Side-chain changes in a minibinder against the acetylase RimI

The target is ribosomal protein S18 acetylase RimI from Nocardiopsaceae.

Target sequence: MTPRTITPGTTADHDACADLWTTAVARRDGTAPDPAVRARAHRELRHTPRLLLTLRTPGHPPDGYTLTRLPAHGPRTAHLTHIAVTPALQGTGWGRCLMDTTLEHLTGTADTVTLQVLHANTAARALYEATGWHPAGESRFASTGRPALLYRRTL

Starting minibinder, 68 residues: SDDDLDGMTFAQKNRKVERLLRRFKRLMRRLRRAGGPRSRRGRRLLRKIKKVFRKMMKIAEYNIPFTE

The two are predicted to dock like this:
Amino acid sequence: MTPRTITPGTTADHDACADLWTTAVARRDGTAPDPAVRARAHRELRHTPRLLLTLRTPGHPPDGYTLTRLPAHGPRTAHLTHIAVTPALQGTGWGRCLMDTTLEHLTGTADTVTLQVLHANTAARALYEATGWHPAGESRFASTGRPALLYRRTL
Amino acid sequence: SDDDLDGMTFAQKNRKVERLLRRFKRLMRRLRRAGGPRSRRGRRLLRKIKKVFRKMMKIAEYNIPFTE
Repeated sequence: MTPRTITPGTTADHDACADLWTTAVARRDGTAPDPAVRARAHRELRHTPRLLLTLRTPGHPPDGYTLTRLPAHGPRTAHLTHIAVTPALQGTGWGRCLMDTTLEHLTGTADTVTLQVLHANTAARALYEATGWHPAGESRFASTGRPALLYRRTL
Repeated sequence: SDDDLDGMTFAQKNRKVERLLRRFKRLMRRLRRAGGPRSRRGRRLLRKIKKVFRKMMKIAEYNIPFTE
């Protein structure tokens, strides 16, 4: 049995990652999978420059990933847009491992990382604040208008 | 119970983490008052703190994705 690894993904992984995202959003919110969510995930995955890290058993499709927008010019700030794992891996620690590995890969490329979190997701907000992230302003997700908080972490 | 996270709504999971965070903060204060983790009482407190932290982390993973 080959252990899971976290490695850079390619465009060949986009369908699997978009499916993971869509399933995770639906499961969190208690709704049916939404084609609009899937389409938006594909658009985000196509944005460059980016870091795409996939979690998988070698030779198998991804069962987790992160997607991070990288700085191109100006401030050396990266923006973490997606983190998702399949339902079977939720609560196992692999989500944290994906986050930690992403931050390790960003060292040297960026000085800070930001992310947005739903204002209503108090569990995630508590986790971020307990693990070195600081609130950096109120915002909204452009796609849905849902209230959000921006968080920042120094690398 | 703590073991039936799949049956909890988004709001219920968030409320449970808030309660655990309050307990985590109380235990941290007790650890400081006990002189840190070097004493027998401090080591016992640290084990409780680690347990609470693991519960918080597990629940937060069920609320992934954190965005949108």

All structures and binding effects described here come from computation, not measurement.

Relative to the starting design, which is the initial template, A60E/I64M is predicted to make a poorer binder. In the template, binder A60 in helix 3 rests against target L127, and binder I64 in the C-terminal loop touches target A84. The candidate cannot be placed reliably. A charge beside a leucine may be unfavorable, but the two changes cannot be separated.

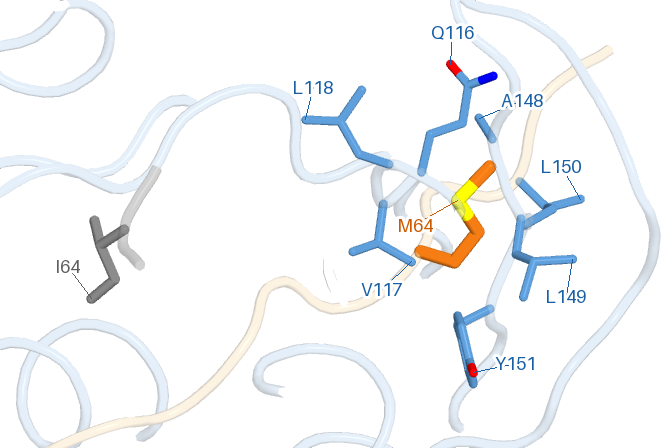
I64M, with the candidate laid onto the template's pose, showing the old side chain in gray, the new one in orange and target residues including Q116, V117 and L118 in blue. Each close-up shows one of several predicted models, with close polar atoms joined by dashes; a bond that most other predictions lack is treated as absent in the text.

The N14Q change compromises predicted affinity. Binder N14 in helix 2 hydrogen-bonds to the backbone of target A120, T122 and A123. Glutamine carries the same amide one carbon farther out, which may spoil that geometry in this template, although no dependable pose is available to show it.

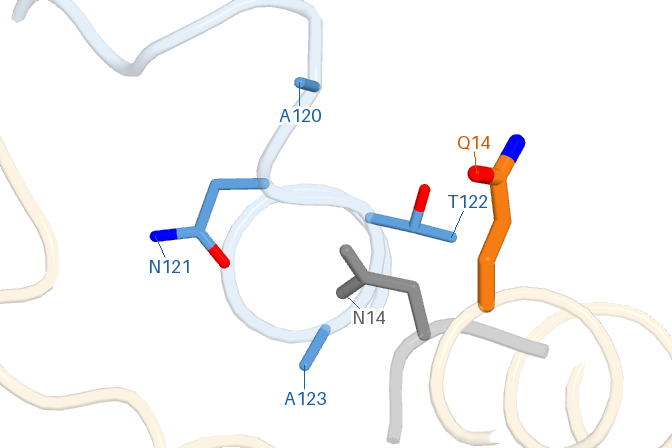
N14Q beside target A120, N121, T122 and A123.

With E61L/P65W, computed affinity falls. Binder E61 hydrogen-bonds to the target backbone from G91 to G93, which a leucine side chain cannot do, and binder P65 lies against target W21, A24 and V25, where tryptophan would add considerable bulk. Either change could be responsible, and the candidate's placement is uncertain.

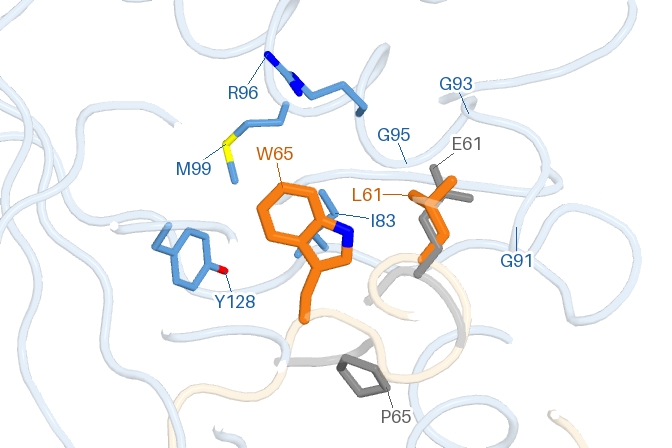
E61L/P65W laid onto the template's pose, near target I83, G91, G93 and R96.

Compared with the template, V17F gives a better predicted binder. In helix 2, valine reaches only target A123, whereas phenylalanine covers T122, A123 and A126. The ring probably suits the shallow surface formed by these small helical residues. The gain comes despite losses elsewhere, including the salt bridge from binder D6 to target R27, and this candidate becomes the template.

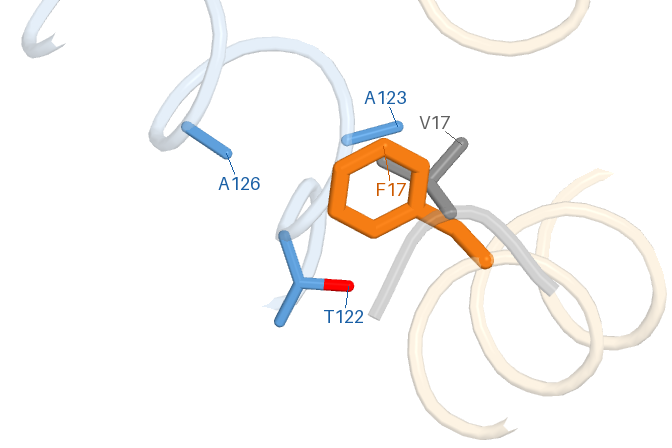
V17F beside target T122, A123 and A126.

The D6P/F17L pair severely compromises modelled affinity. The backbone of binder D6 hydrogen-bonds to target R27 in the template, and proline may distort helix 1 there. Leucine also removes the ring just gained at binder position 17. No reliable pose emerges, and neither change is isolated.

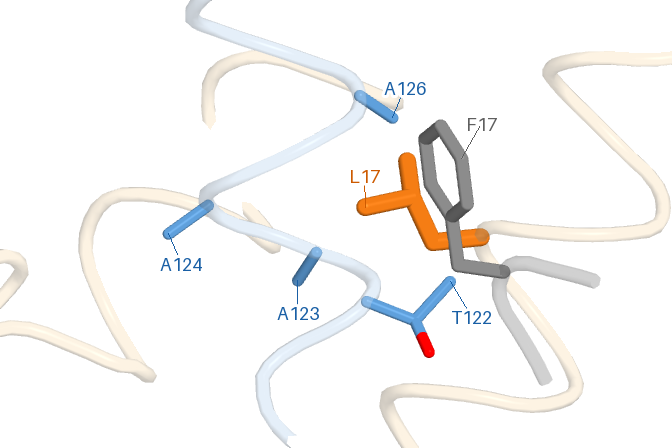
F17L with target T122, A123, A124 and A126.

When the binder carries T67L, its predicted affinity rises. Threonine in the binder's terminal loop touches only target I83, while leucine reaches L80, I83, L115 and Y128. A larger, nonpolar side chain appears to fill this hydrophobic pocket better. The change joins V17F in the template.

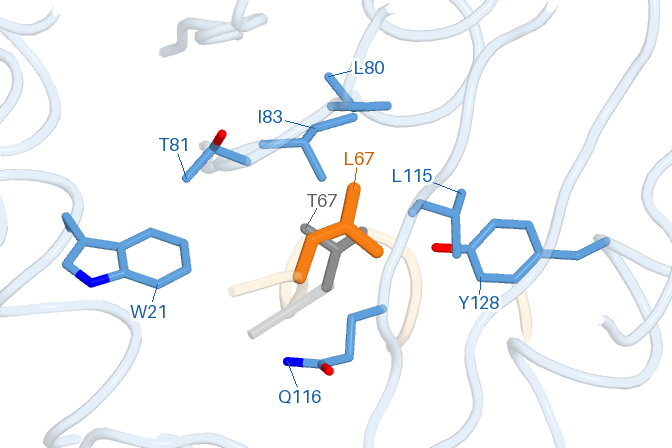
T67L among target L80, I83, L115 and Y128.

Against this template, E68H is expected to make a poorer binder. Both side chains at the binder's C-terminus contact target W21 and F141. Histidine, however, gives up the hydrogen bond to target S143 and the backbone pairing with T81, and a new backbone bond to target R28 apparently does not compensate.

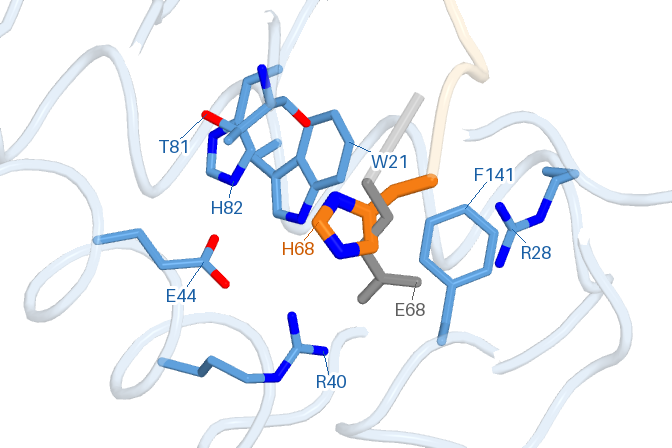
E68H near target W21, R28, T81 and F141.

The Y62S/I64V combination sharply reduces computed affinity, and the binder shifts on the target. Binder Y62 lies against target Q90 and G91, whereas serine makes only glancing contact. Binder I64, which in this template sits among target I83, G95, R96 and L127, gives way to a valine over by W21, A24, V25 and A84. The smaller side chains may together anchor this segment less well.

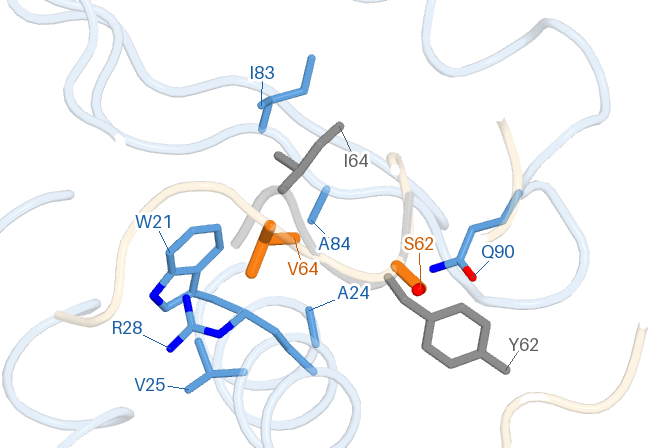
Y62S/I64V, with the old binder laid onto the new pose, near target W21, A24, V25, A84 and Q90.

With F10N/E68G, predicted affinity falls steeply. Binder F10 contacts target R28, L118 and N121, and binder E68 engages target W21, F141 and S143. Stripping side-chain surface from both sites is a plausible cause, though the candidate has no trustworthy pose.

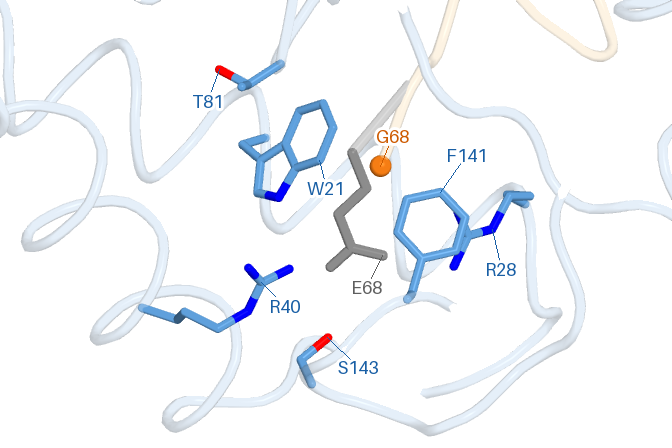
E68G near target W21, T81, F141 and S143.

Relative to the template, E18K/E68R yields a weaker binder in the model. Binder K18 still touches target T122 but lacks the glutamate's hydrogen bond to it. Binder R68 gains a salt bridge with target E44 while losing the bonds to S143 and T81. The new charge pair does not appear to offset the combined losses.

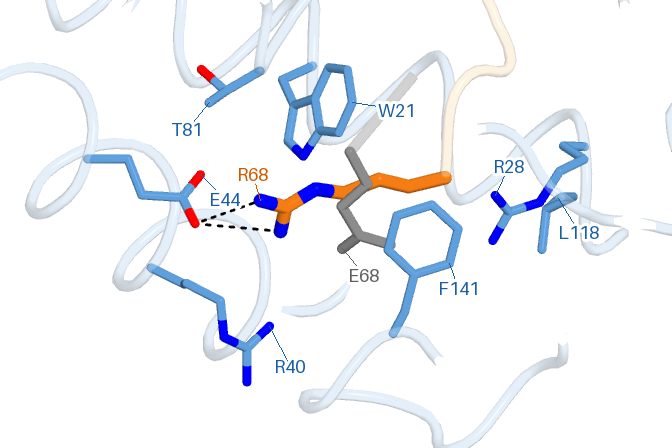
E68R near target W21, R28, E44 and F141.

The F17E/L67N changes greatly compromise expected affinity. They put polar groups where the template covers target A123 and A126 and fills the pocket lined by target L80, I83 and L115. Burying such groups without partners is probably costly, but no pose is secure enough to confirm this.

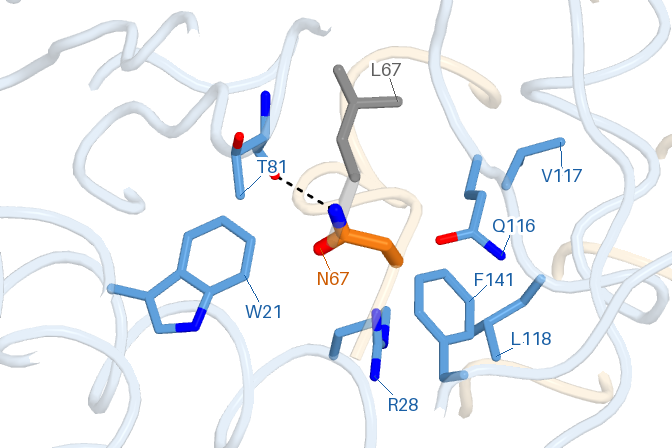
L67N near target T81, Q116, V117 and L118.

With F17N alone, modelled affinity drops sharply. Asparagine keeps contact with target A123 but loses T122 and A126. This isolated change supports the view that binder position 17 benefits from a broad nonpolar face.

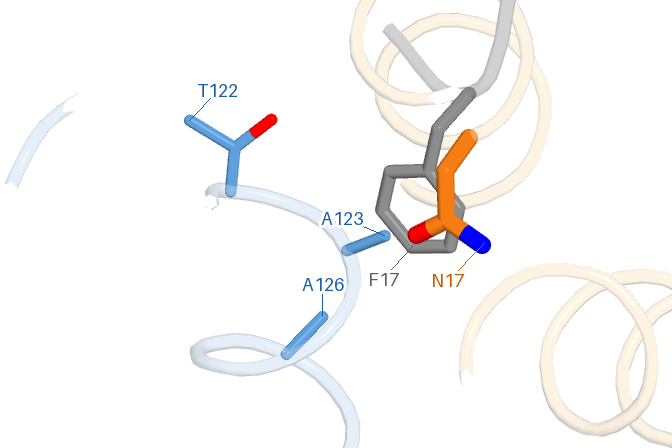
F17N beside target T122, A123 and A126.

Compared with the template, F17W/Y62S is predicted to make a much poorer binder. The candidate cannot be positioned with confidence. Tryptophan may be too large for the patch around target A123, but Y62S removes the ring against target Q90 and G91 and also appears in an earlier large loss, so tryptophan cannot be singled out.

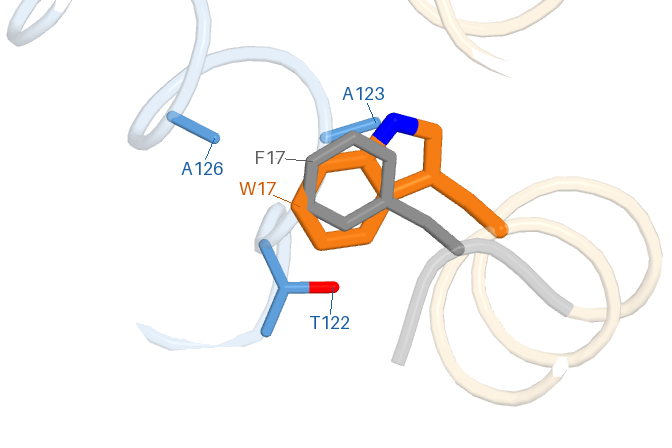
F17W beside target T122, A123 and A126.

The E68V change lowers computed affinity. Valine contacts target W21, T81, H82, I83 and L115, but leaves F141 and forms neither of the hydrogen bonds to S143 and T81. As with histidine, the result suggests that the glutamate's polar contacts are hard to replace.

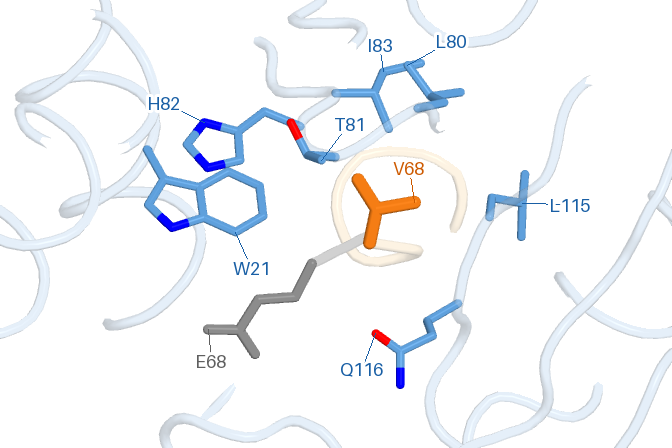
E68V among target W21, T81, H82, I83 and L115.

When I64L/E68M is introduced, predicted affinity declines. Binder L64 keeps the isoleucine's contacts and adds packing against target Y128. Binder M68 stays on target W21 and F141 without the hydrogen bonds. Given the single changes at position 68, methionine is the likelier cause, though this pair does not isolate it.

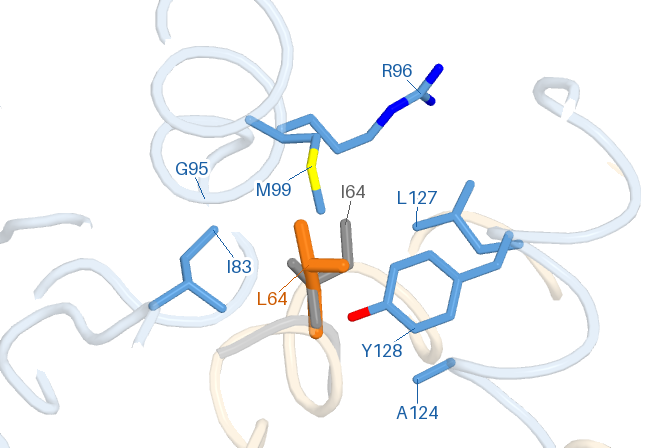
I64L among target I83, G95, R96, L127 and Y128.

Relative to the template, Y62K/L67E gives a far weaker predicted binder. Charged residues replace both the binder's ring against target Q90 and G91 and its leucine in the hydrophobic pocket. A carboxylate seems ill suited to that pocket, but the candidate's binding mode is unresolved.

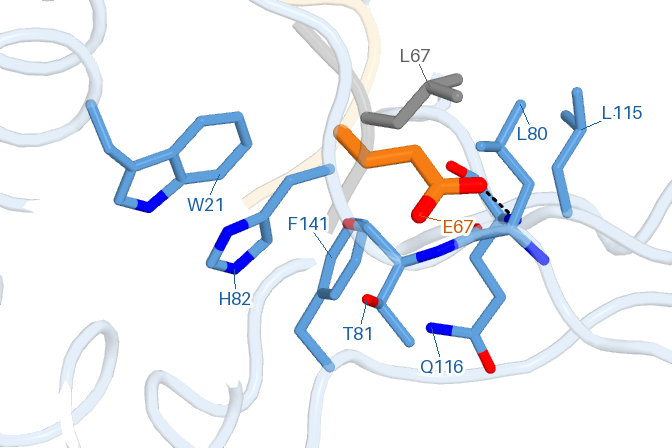
L67E near target W21, L80, T81 and L115.

The I64M/P65Y pair boosts modelled affinity. Binder M64 keeps target G95, R96 and L127 and trades packing on I83 for Y128. Binder P65, now resting on target A84 and V85, becomes a tyrosine that also reaches I83, Q90 and G95 and hydrogen-bonds to the G95 backbone. The wider coverage may explain the gain, but neither change is tested alone, and I64M accompanied a loss in a different setting. Both enter the template.

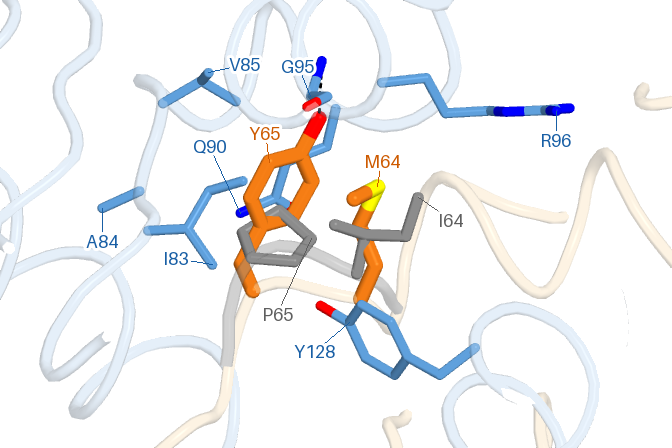
I64M/P65Y among target I83, A84, V85, Q90, G95 and Y128.

With N14Q/F66P, computed affinity rises. Binder F66 touches target A24 and R28, and proline adds W21 and V25, perhaps also stiffening the loop. Binder Q14 bonds to target T122 and the A120 backbone but loses the backbone bonds to T122 and A123. Elsewhere, binder E61 gains a salt bridge with target R96, and binder Y65 loses its bond to target G95. N14Q alone was unfavorable earlier, which points to proline, although the template has since changed. Both changes are carried forward.

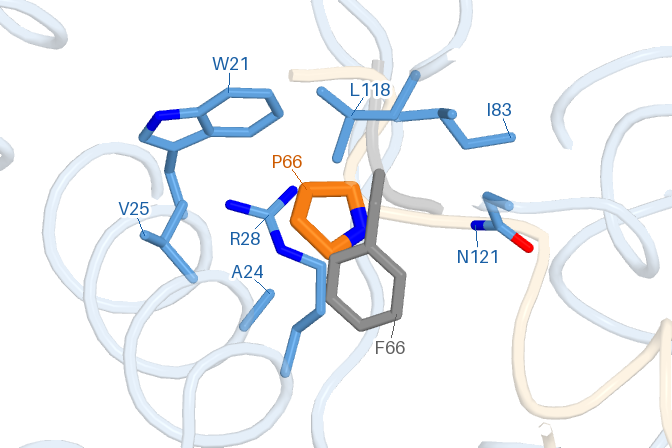
F66P beside target W21, A24, V25 and R28.

Against the updated template, L67Y is expected to make a much poorer binder. Tyrosine retains the leucine's contacts, adds target Q116 and V117, and hydrogen-bonds to target Y128. These contacts do not explain the loss. The ring may crowd the pocket, and neighboring binder E68 loses a hydrogen bond to target T144.

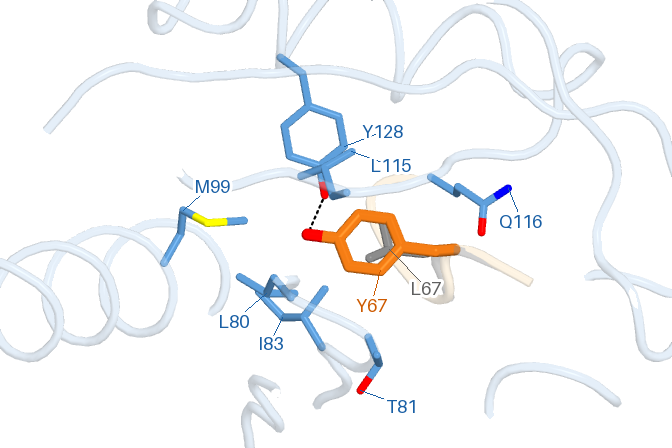
L67Y among target L80, I83, L115, Q116 and Y128.

The best design overall carries N14Q/V17F/I64M/P65Y/F66P/T67L. It is predicted to bind far better than the starting design, and its interface is modelled with confidence.

Final sequence: SDDDLDGMTFAQKQRKFERLLRRFKRLMRRLRRAGGPRSRRGRRLLRKIKKVFRKMMKIAEYNMYPLE

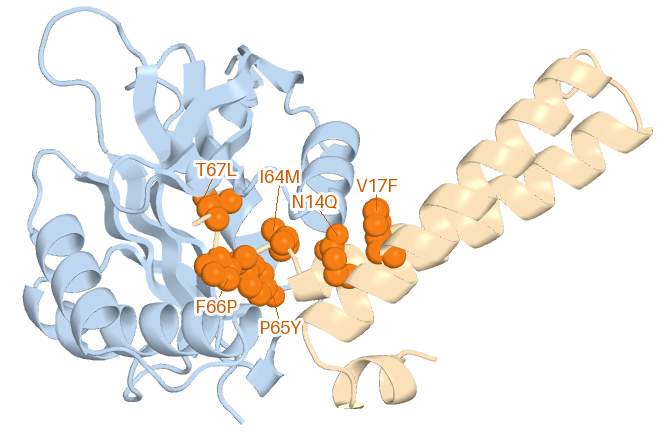
The whole final complex, with the target in pale blue, the binder in pale orange and the side chains that differ from the start as orange spheres.

The predictions favor a binder that covers the target helix around A123 and lays a largely hydrophobic terminal loop across the target's strands. The clearest preferences are phenylalanine at binder position 17, over target T122, A123 and A126, and leucine at position 67, in the pocket of target L80, I83, L115 and Y128. On the evidence of paired changes, they also favor methionine at 64 against target L127 and Y128, tyrosine at 65 across target I83 to V85, and proline at 66 against target W21, A24 and V25. Glutamate at 68, bonded to target S143, is preferred over every replacement tried. Binder F10, E18, A60, E61 and Y62 also line the interface, though none is tested alone.

The predictions argue against a small polar residue at binder position 17, tyrosine at 67 and, less directly, other polar side chains at 67 or removal of the ring at 62. They favor side chains matched to each site in size and polarity over those that merely touch more of the target.